Student: One residue on the target stands out to me: an aspartate in a largely greasy groove between helices, which two arginines of the starting binder both reach with salt bridges. The target is a HEAT repeat domain-containing protein from Planctomycetia, and the binder is an 82-residue minibinder.
Target sequence: MNADSQKFISELPNLLRLLAVPTTTHTAPELWNRIDAFGWEECYPVLLGALESNDSDVKQLVLSVICYAADTHGNEFVQPFESVVLALLEDEDRLVRMSAVLAVESLRAFEPEFVAALRFIVGYDEPILASQALITLLELDIDRSVILELAPLFRK
Starting binder: MSAAEALVTYLLKNPKAARRFLYNIFKKLLDPEEIEEAIDFVRRFFREVRGLPPNLQRRFYNLLFDIEEDVIEEVKEERRRR

This is the structural model for those sequences.
Amino acid sequence: MNADSQKFISELPNLLRLLAVPTTTHTAPELWNRIDAFGWEECYPVLLGALESNDSDVKQLVLSVICYAADTHGNEFVQPFESVVLALLEDEDRLVRMSAVLAVESLRAFEPEFVAALRFIVGYDEPILASQALITLLELDIDRSVILELAPLFRK
Amino acid sequence: MSAAEALVTYLLKNPKAARRFLYNIFKKLLDPEEIEEAIDFVRRFFREVRGLPPNLQRRFYNLLFDIEEDVIEEVKEERRRR
């Protein structure tokens, strides 16, 4: 790793916080390009740490970059993030949960734990989150019985 | 500006359009004959939303969260009249 890459990686936590503030105009593709220029895999510890933080805005930013990376370069490229994404499906912040649901589709996470977490969201979370979780479950080729789990959302 | 950014910006400025947007999504998701069209649209559109500036994404999702309960009640009323 050269000096420019080491400097970027050491500064990346602060860059993420700066880019997560409401006034930023940076997009996931732009942040991906900056990270990839220095080595995407070298940045994993920083990106994982950001997703484990208490900063919901940073979590959302990093999730969007991860989704972009998976959608553009392949879901196997982002598999190291699967366990933290699973945890974020239960985050207290509904925006983080929404971002995490969208990330499951990009990661093509078929494990039973993800299916169970998504089914819980379909049954018990807010309508838009439930709808997105339903769509994700159907895209993962899950049984149409999931449609029936959406019904409690709409019977109330 | 992408098509998704233009649509999000429009919906943020037009509350009635935002309600119609979400109404159509929920209605189609609950209709066996229309659910596949809804899935295709929602999947493609929200993938593009993930590419927008974080502030714009948050404003858009908060808009949807703000209207979702009223919209779902409208869908339920429509279904009851059938």
């Amino acid at each position: 790793m050269n000096a420019d890459s080491q400097k970027f990686i050491s500064e990346l936590p602060n860059l993420l916080r700066l880019l997560a503030v409401p006034t930023t105009t940076h997009t996931a593709p732009e942040l991906w390009n900056r990270i990839d220029a220095f080595g995407w895999e070298e940045c994993y510890p920083v990106l994982l740490g950001a997703l484990e933080s208490n900063d919901s805005d940073v979590k959302q930013l990093v999730l969007s970059v991860i989704c972009y990376a998976a959608d553009t370069h392949g879901n196997e490229f982002v598999q190291p993030f699967e366990s933290v994404v699973l945890a974020l499906l239960e985050d207290e912040d509904r925006l983080v949960r929404m971002s995490a649901v969208l990330a499951v589709e990009s990661l093509r996470a078929f494990e039973p734990e993800f299916v169970a977490a998504l089914r819980f969201i379909v049954g018990y979370d807010e309508p838009i989150l439930a709808s997105q979780a339903l769509i994700t479950l159907l895209e993962l080729d899950i049984d149409r019985s999931v449609i029936l789990e959406l019904a409690p959302l709409f019977r109330k | 500006m992408s098509a998704a950014e233009a649509l999000v910006t429009y919906l943020l400025k037009n509350p009635k359009a935002a309600r119609r947007f979400l109404y159509n999504i929920f209605k189609k998701l609950l209709d066996p004959e229309e659910i596949e069209e809804a899935i295709d649209f929602v999947r493609r559109f929200f993938r593009e939303v993930r590419g927008l500036p974080p502030n714009l994404q948050r404003r858009f999702y908060n808009l949807l969260f703000d209207i979702e309960e009223d919209v779902i009640e409208e869908v339920k009323e429509e279904r009851r009249r059938r």
Which residues are these, and how far can we trust the picture?

Tutor: The aspartate is the target's Asp71, and the binder's arginines are Arg47 and Arg50 on helix 3. Helix 4 runs beside them, with Phe65 on the target's Arg94, Leu95, Ile128 and Leu129. Everything here is computed, not measured: a structure prediction model builds each complex, and its confidence in the interface decides how a variant compares. Any variant that does better becomes the template for the next.

Student: The first variant combines L22W, R47V and I72D. Leu22, on helix 2, hardly meets the target, while Ile72, on helix 4, lies against the target's Pro127, Leu153 and Phe154. What happens?

Tutor: Computed binding goes down sharply, and the template stays. The model no longer places the binder confidently, so there are no new contacts to read. R47V removes the charge that pairs with the target's Asp71 and Glu105, and I72D puts a charge among greasy residues. Either could plausibly hurt, but the variant doesn't separate them.

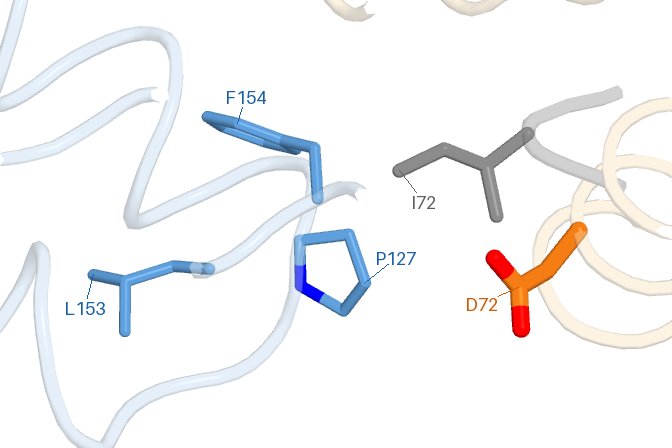
Close-up of I72D, with the target's Pro127, Leu153 and Phe154; the old side chain is gray, the new one orange and the target blue. The close-ups each come from a single predicted structure, whose polar contacts are dashed; the text counts only contacts that most of the models share.

Student: Next come F65L and K76R, both on helix 4. Lys76 lies along the target's Phe154 and Lys156 and hydrogen-bonds to the backbone of Lys156.

Tutor: This variant is much less likely to bind, by the model, so the template is unchanged. Leu65 still covers Arg94, Leu95 and Ile128 but loses Leu129, perhaps because it lacks the broad aromatic ring. Arg76 keeps only a hydrogen bond, now to the backbone of Arg155. Elsewhere, Arg47 loses its salt bridge with Asp71. The two replacements share the blame.

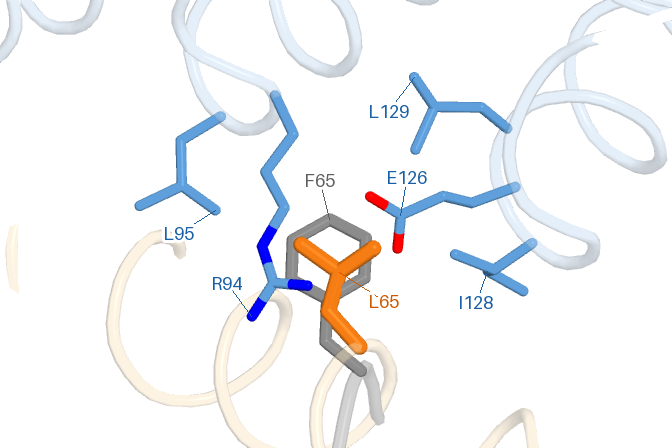
Close-up of F65L, with the target's Arg94, Leu95, Glu126, Ile128 and Leu129.

Student: Then A6K, N55G and I72L. Ala6, on helix 1, touches nothing on the target; Asn55, at the start of helix 4, packs against Pro22 and hydrogen-bonds to its backbone.

Tutor: Predicted affinity increases, and all three replacements enter the template. The contacts don't explain it: Lys6 is still clear of the target, Gly55 gives up the hydrogen bond, and Leu72 keeps Pro127 and Phe154 but loses Leu153. At least leucine keeps position 72 greasy, as its surroundings seem to ask.

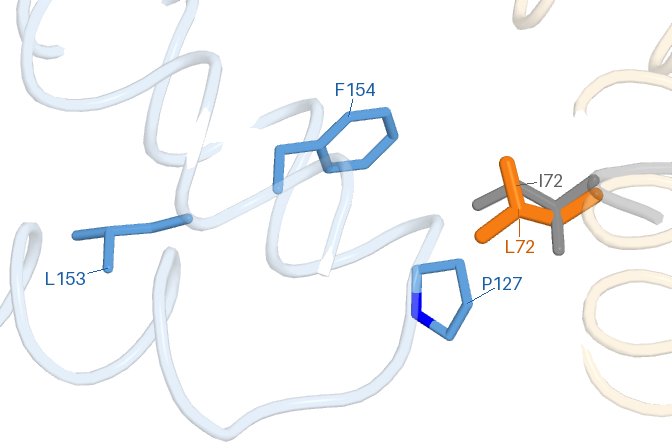
Close-up of I72L, with the target's Pro127, Leu153 and Phe154.

Student: Now helix 3, with V42S and R50P. Val42 packs on the target's Ile135. Arg50 pairs with Asp71, rests on Ser64 and Cys67, and hydrogen-bonds to Ser106 and the backbone of Leu102.

Tutor: The calculation favors this variant, and both replacements are carried forward. Ser42 still packs on Ile135. Pro50 loses the salt bridge and hydrogen bonds, yet it rests on Ser64, Cys67 and Leu102. A compact, uncharged side chain may suit that patch, especially as Arg47 still pairs with Asp71, though V42S could have contributed too.

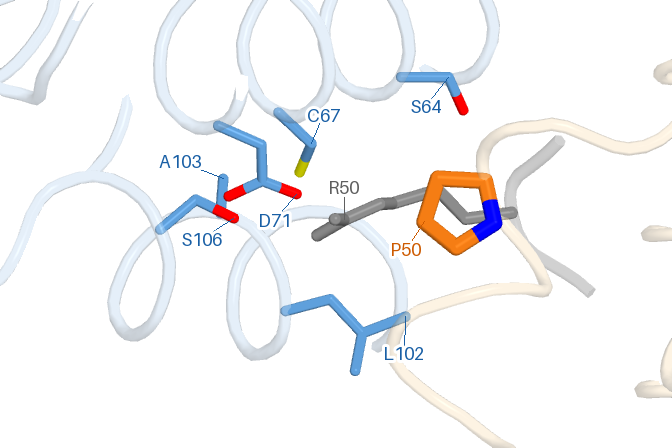
Close-up of R50P, with the target's Ser64, Cys67, Asp71, Leu102, Ala103 and Ser106.

Student: What about E36Q, G51A and E68S? Glu36 now has no steady contact, and Gly51, late in helix 3, only grazes Thr27 and Pro29. Glu68, on helix 4, packs on Pro127 and hydrogen-bonds to the backbone of Ile128, but sits near the target's Glu126.

Tutor: Computed binding holds level, so the template stays. Ala51 packs on Pro29, and Gln36 just reaches Glu139. Ser68 trades the hydrogen bond for packing on Ile128 and removes the like charge beside Glu126, so gain and loss may cancel.

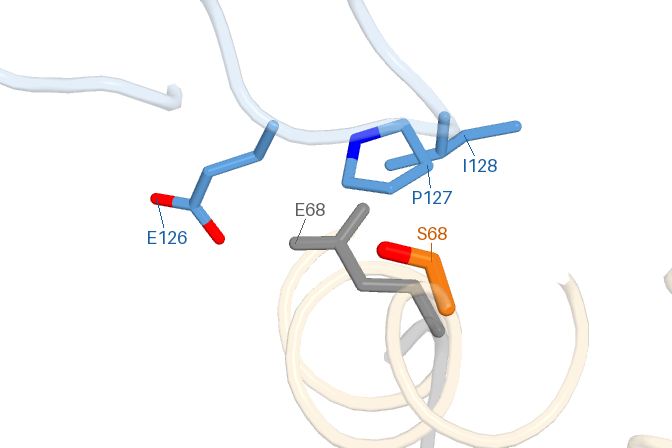
Close-up of E68S, with the target's Glu126, Pro127 and Ile128.

Student: And G51Y, F65Y and K76E together? In the template, Lys76 packs on the target's Phe154 and Arg155.

Tutor: Predicted affinity barely moves, and nothing is carried forward. Tyr51 packs on the target's Pro29 and Tyr68 and hydrogen-bonds to Asp71. Tyr65 keeps Phe65's contacts and adds a hydrogen bond to the backbone of Arg94, as an aromatic ring with a hydroxyl can. Glu76 has no steady contact, which may offset those additions.

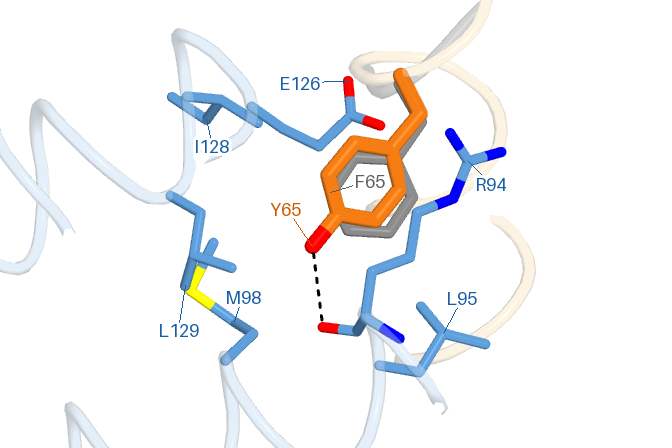
Close-up of F65Y, with the target's Arg94, Leu95, Met98, Glu126, Ile128 and Leu129.

Student: The next variant has L22F and L29M on helix 2, plus L72F on helix 4. Leu29 packs on the target's Ser131 and Ile135.

Tutor: It is disfavored by the calculation, and the template stands. Yet Phe22 now packs on Ile128, and Phe72 keeps Pro127 and Phe154. Met29 holds Ser131 but exchanges Ile135 for Phe154. These contacts don't account for the drop; crowding from the larger rings is only a possibility.

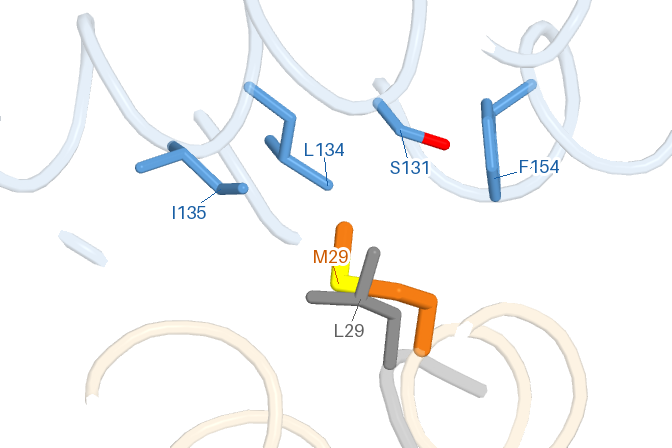
Close-up of L29M, with the target's Ser131, Leu134, Ile135 and Phe154.

Student: Consider E36Q with R58K. Arg58, on helix 4, pairs with the target's Asp57, packs on Gln60 and Leu95, and hydrogen-bonds to the backbone of Ala20.

Tutor: By the model, this variant is about as likely to bind as the template, which is kept. Lys58 retains the salt bridge with Asp57 and the packing on Leu95, but loses Gln60 and the hydrogen bond. Keeping the positive charge may be enough here. Gln36 still has no steady contact.

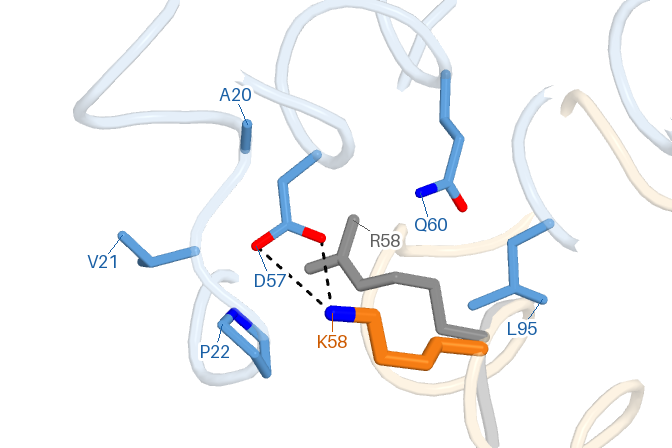
Close-up of R58K, with the target's Ala20, Val21, Pro22, Asp57, Gln60 and Leu95.

Student: How do L30M and K76Q fare? Leu30, on helix 2, packs on the target's Phe154.

Tutor: There is no real change in computed binding, and the template remains. Met30 keeps Phe154 and adds Leu153, as a long greasy side chain can. Gln76 lets go of Phe154 and Arg155 and only brushes Pro152 and Leu153.

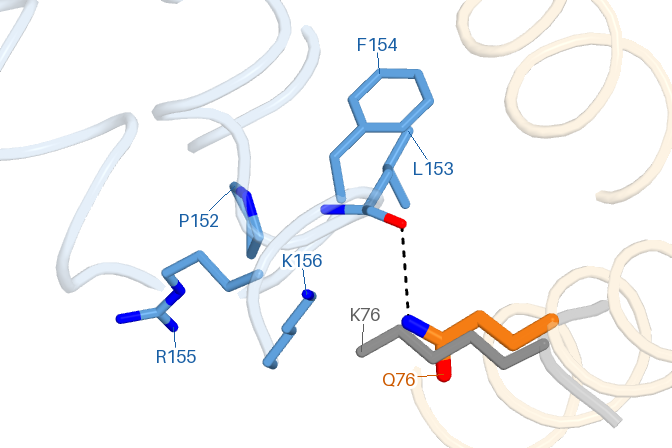
Close-up of K76Q, with the target's Pro152, Leu153, Phe154, Arg155 and Lys156.

Student: Then R43K, F65S and E69D. Arg43, on helix 3, bridges the target's Glu105 and Glu139, while Glu69, on helix 4, packs on Pro127.

Tutor: Predicted affinity decreases by a wide margin, leaving the template as it was. The binder has no reliable placement, so the new contacts can't be read. F65S swaps a large aromatic for a small polar group on a greasy patch, a likely weakness, but the other two replacements can't be cleared.

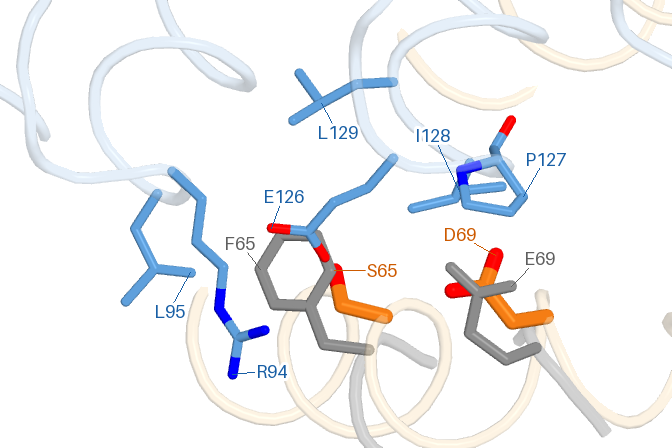
Close-up of F65S and E69D, laid onto the earlier design's pose, with the target's Arg94, Leu95, Glu126, Pro127, Ile128 and Leu129.

Student: What if G51L, R58K and F65V come together?

Tutor: The model rates this variant less likely to bind, and the template stays. Leu51 gains packing on Pro29 and Tyr68, and Lys58 again keeps Asp57 and Leu95. Val65 holds only Arg94, losing Leu95 and Ile128, as a smaller side chain might. That makes F65V a suspect, not a proven cause.

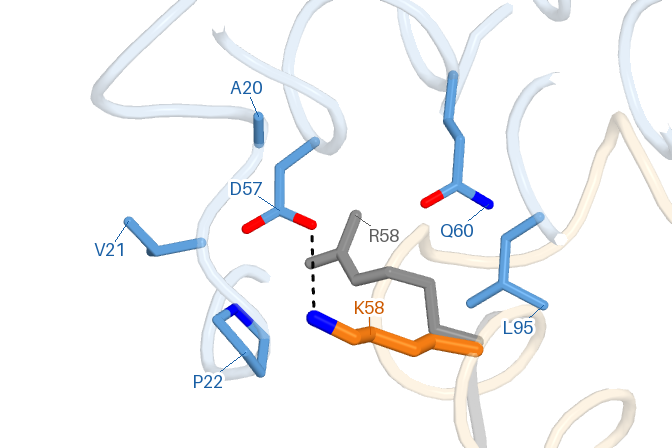
Close-up of R58K, with the target's Ala20, Val21, Pro22, Asp57, Gln60 and Leu95.

Student: Next, L72I and K76Y, near the end of the interface on helix 4.

Tutor: Computed binding drops steeply, and neither replacement is kept. The model has no dependable position for the binder. Isoleucine at 72 was in the starting design, where it packed on the target, so it isn't plainly unsuitable. Tyr76 is bulky and lacks lysine's charge, but the pair was never split.

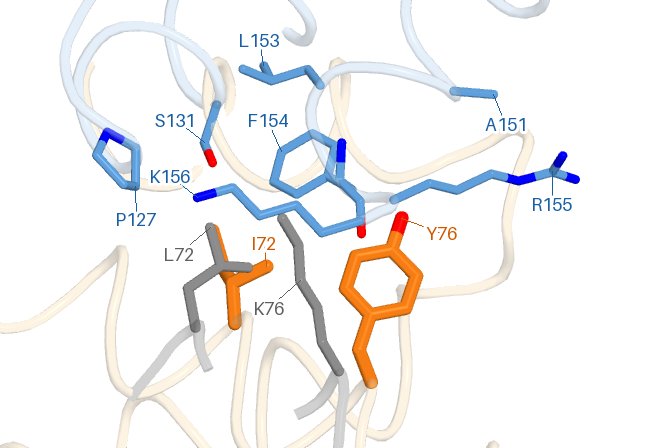
Close-up of K76Y and L72I, laid onto the earlier design's pose, with the target's Pro127, Ser131, Ala151, Leu153, Phe154, Arg155 and Lys156.

Student: E68S returns, this time with V75I. Val75 sits on helix 4 without steady target contact.

Tutor: The calculation sees no meaningful difference, so the template is retained. Ser68 again packs on Pro127 and Ile128 without the hydrogen bond, and binder Asn62 gains one to the target's Arg94. Ile75 remains out of contact. Serine's small, neutral side chain seems acceptable beside Glu126.

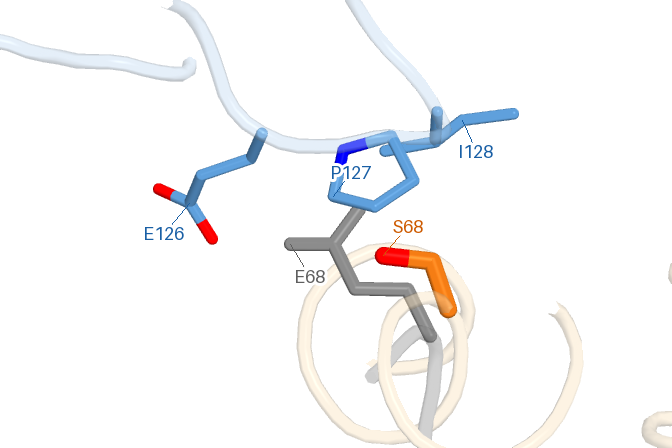
Close-up of E68S, with the target's Glu126, Pro127 and Ile128.

Student: And Q57D with E69I? Gln57, on helix 4, hydrogen-bonds to the target's Ser64.

Tutor: This one is far less likely to bind, by the model, and the template is untouched. The predicted placement is again unreliable. Q57D replaces a neutral side chain with a shorter, negative one, which may not suit the spot, but the earlier contacts alone don't explain so large a fall.

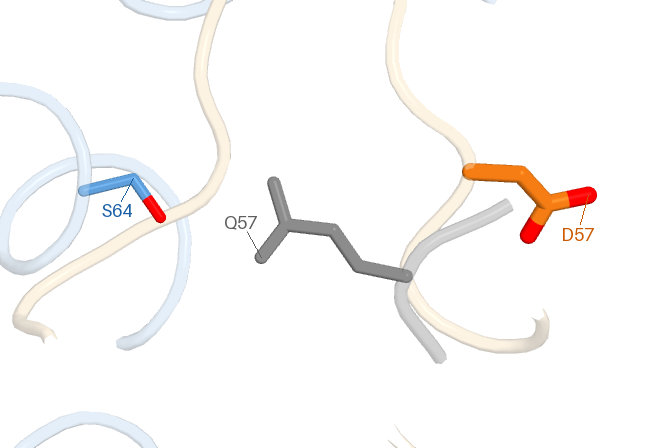
Close-up of Q57D, laid onto the earlier design's pose, with the target's Ser64.

Student: What do F26Y, R43Y and R80K do? Phe26, on helix 2, packs on the target's Pro127, Ile128 and Ser131; Arg80 has no steady contact.

Tutor: The calculation strongly disfavors them, and the template holds. The binder moves to a different pose in which none of the three touches the target steadily. R43Y removes the positive charge facing Glu105 and Glu139, a plausible part of the problem, though F26Y changes a contact residue as well.

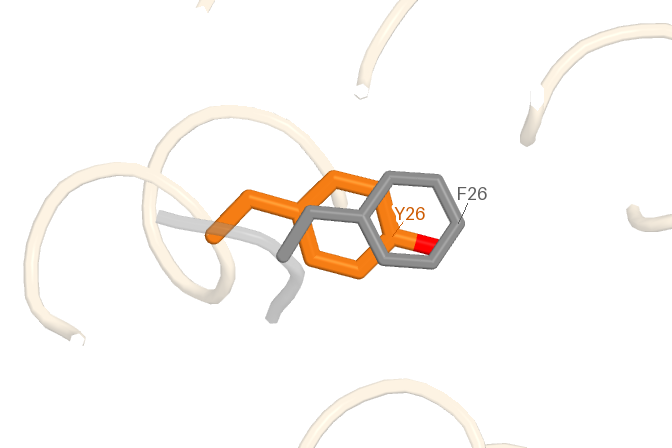
Close-up of F26Y, the old binder laid onto the new pose, with no target residue close enough to be drawn.

Student: Now L30K, R47G and E69R.

Tutor: Predicted affinity falls heavily, so the template is unchanged. Once more the model can't settle the binder. R47G strips away the charge that pairs with Asp71 and Glu105, while L30K brings a charge to greasy Phe154. Both are reasonable suspects, and E69R isn't excluded.

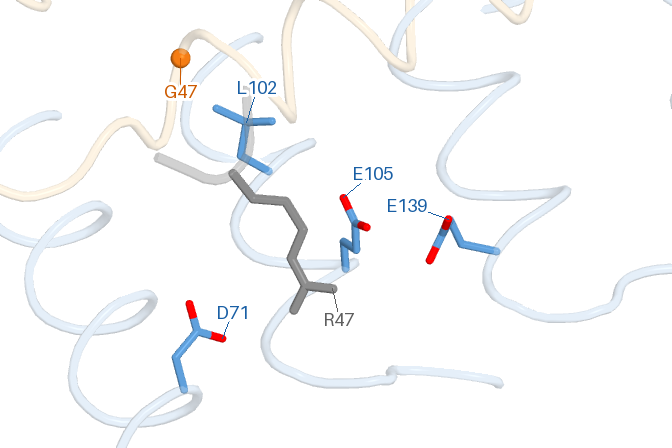
Close-up of R47G, laid onto the earlier design's pose, with the target's Asp71, Leu102, Glu105 and Glu139.

Student: And A4V, P54M and R58K? Ala4, on helix 1, is away from the target, and Pro54, at the start of helix 4, packs on Thr24.

Tutor: Computed binding stays where it was, and so does the template. Met54 keeps Thr24 and reaches Gln60 and Leu61, as its longer side chain allows. Lys58 keeps its salt bridge with Asp57 and the hydrogen bond to Ala20's backbone, but loses Gln60 and Leu95. Val4 makes no steady contact.

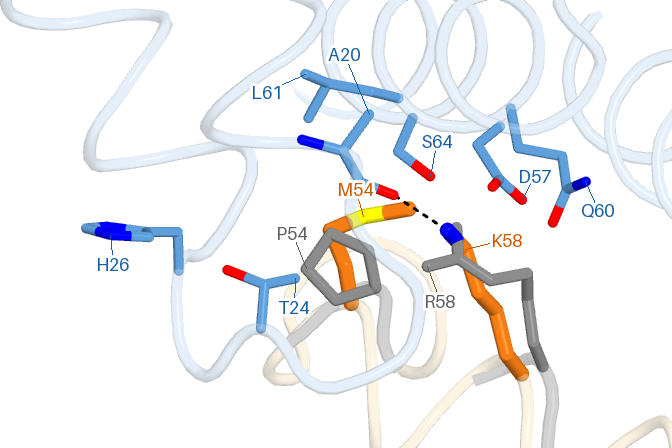
Close-up of R58K and P54M, with the target's Ala20, Thr24, His26, Asp57, Gln60, Leu61 and Ser64.

Student: Which design is best overall?

Tutor: The template that carries A6K, V42S, R50P, N55G and I72L. Its predicted binding is far better than the starting design's.
Final binder: MSAAEKLVTYLLKNPKAARRFLYNIFKKLLDPEEIEEAIDFSRRFFREVPGLPPGLQRRFYNLLFDIEEDVLEEVKEERRRR

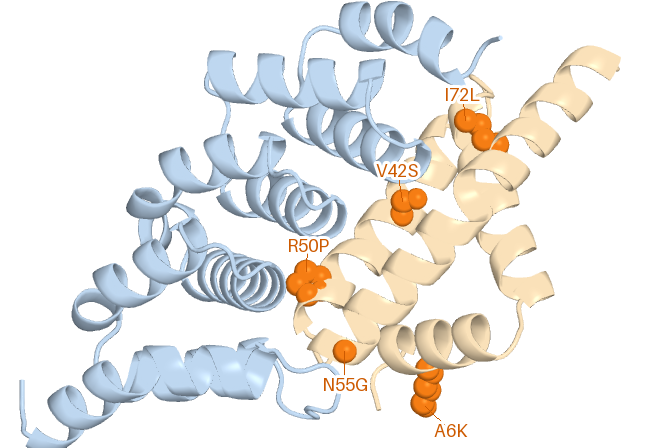
The whole final complex, target pale blue and binder pale orange, with the side chains that differ from the start as orange spheres.

Student: So what does this target want from a binder?

Tutor: The predictions favor a greasy face with charges at a few set places. Phe26, Leu29, Leu30, Ile39, Phe46, Tyr61, Leu64 and Leu72 supply greasy contact, and methionine is tolerated at 30. At 65, an aromatic looks safest: tyrosine held level, while leucine, valine and serine appeared only in variants that did worse, always with other replacements. Positive charge belongs at 47, facing Asp71 and Glu105, at 43, facing Glu105 and Glu139, and at 58, facing Asp57, where lysine can stand in for arginine. Position 50 accepts a compact, uncharged proline.

Student: And what should be avoided?

Tutor: Charges at 30 or 72, and loss of the arginines at 43 or 47, though none of these was tested alone. Changes at 69 came only in variants that fell badly, so its role is unresolved. Position 68 accepts serine, and 76 accepts glutamine or glutamate, so neither seems to depend on its original charge.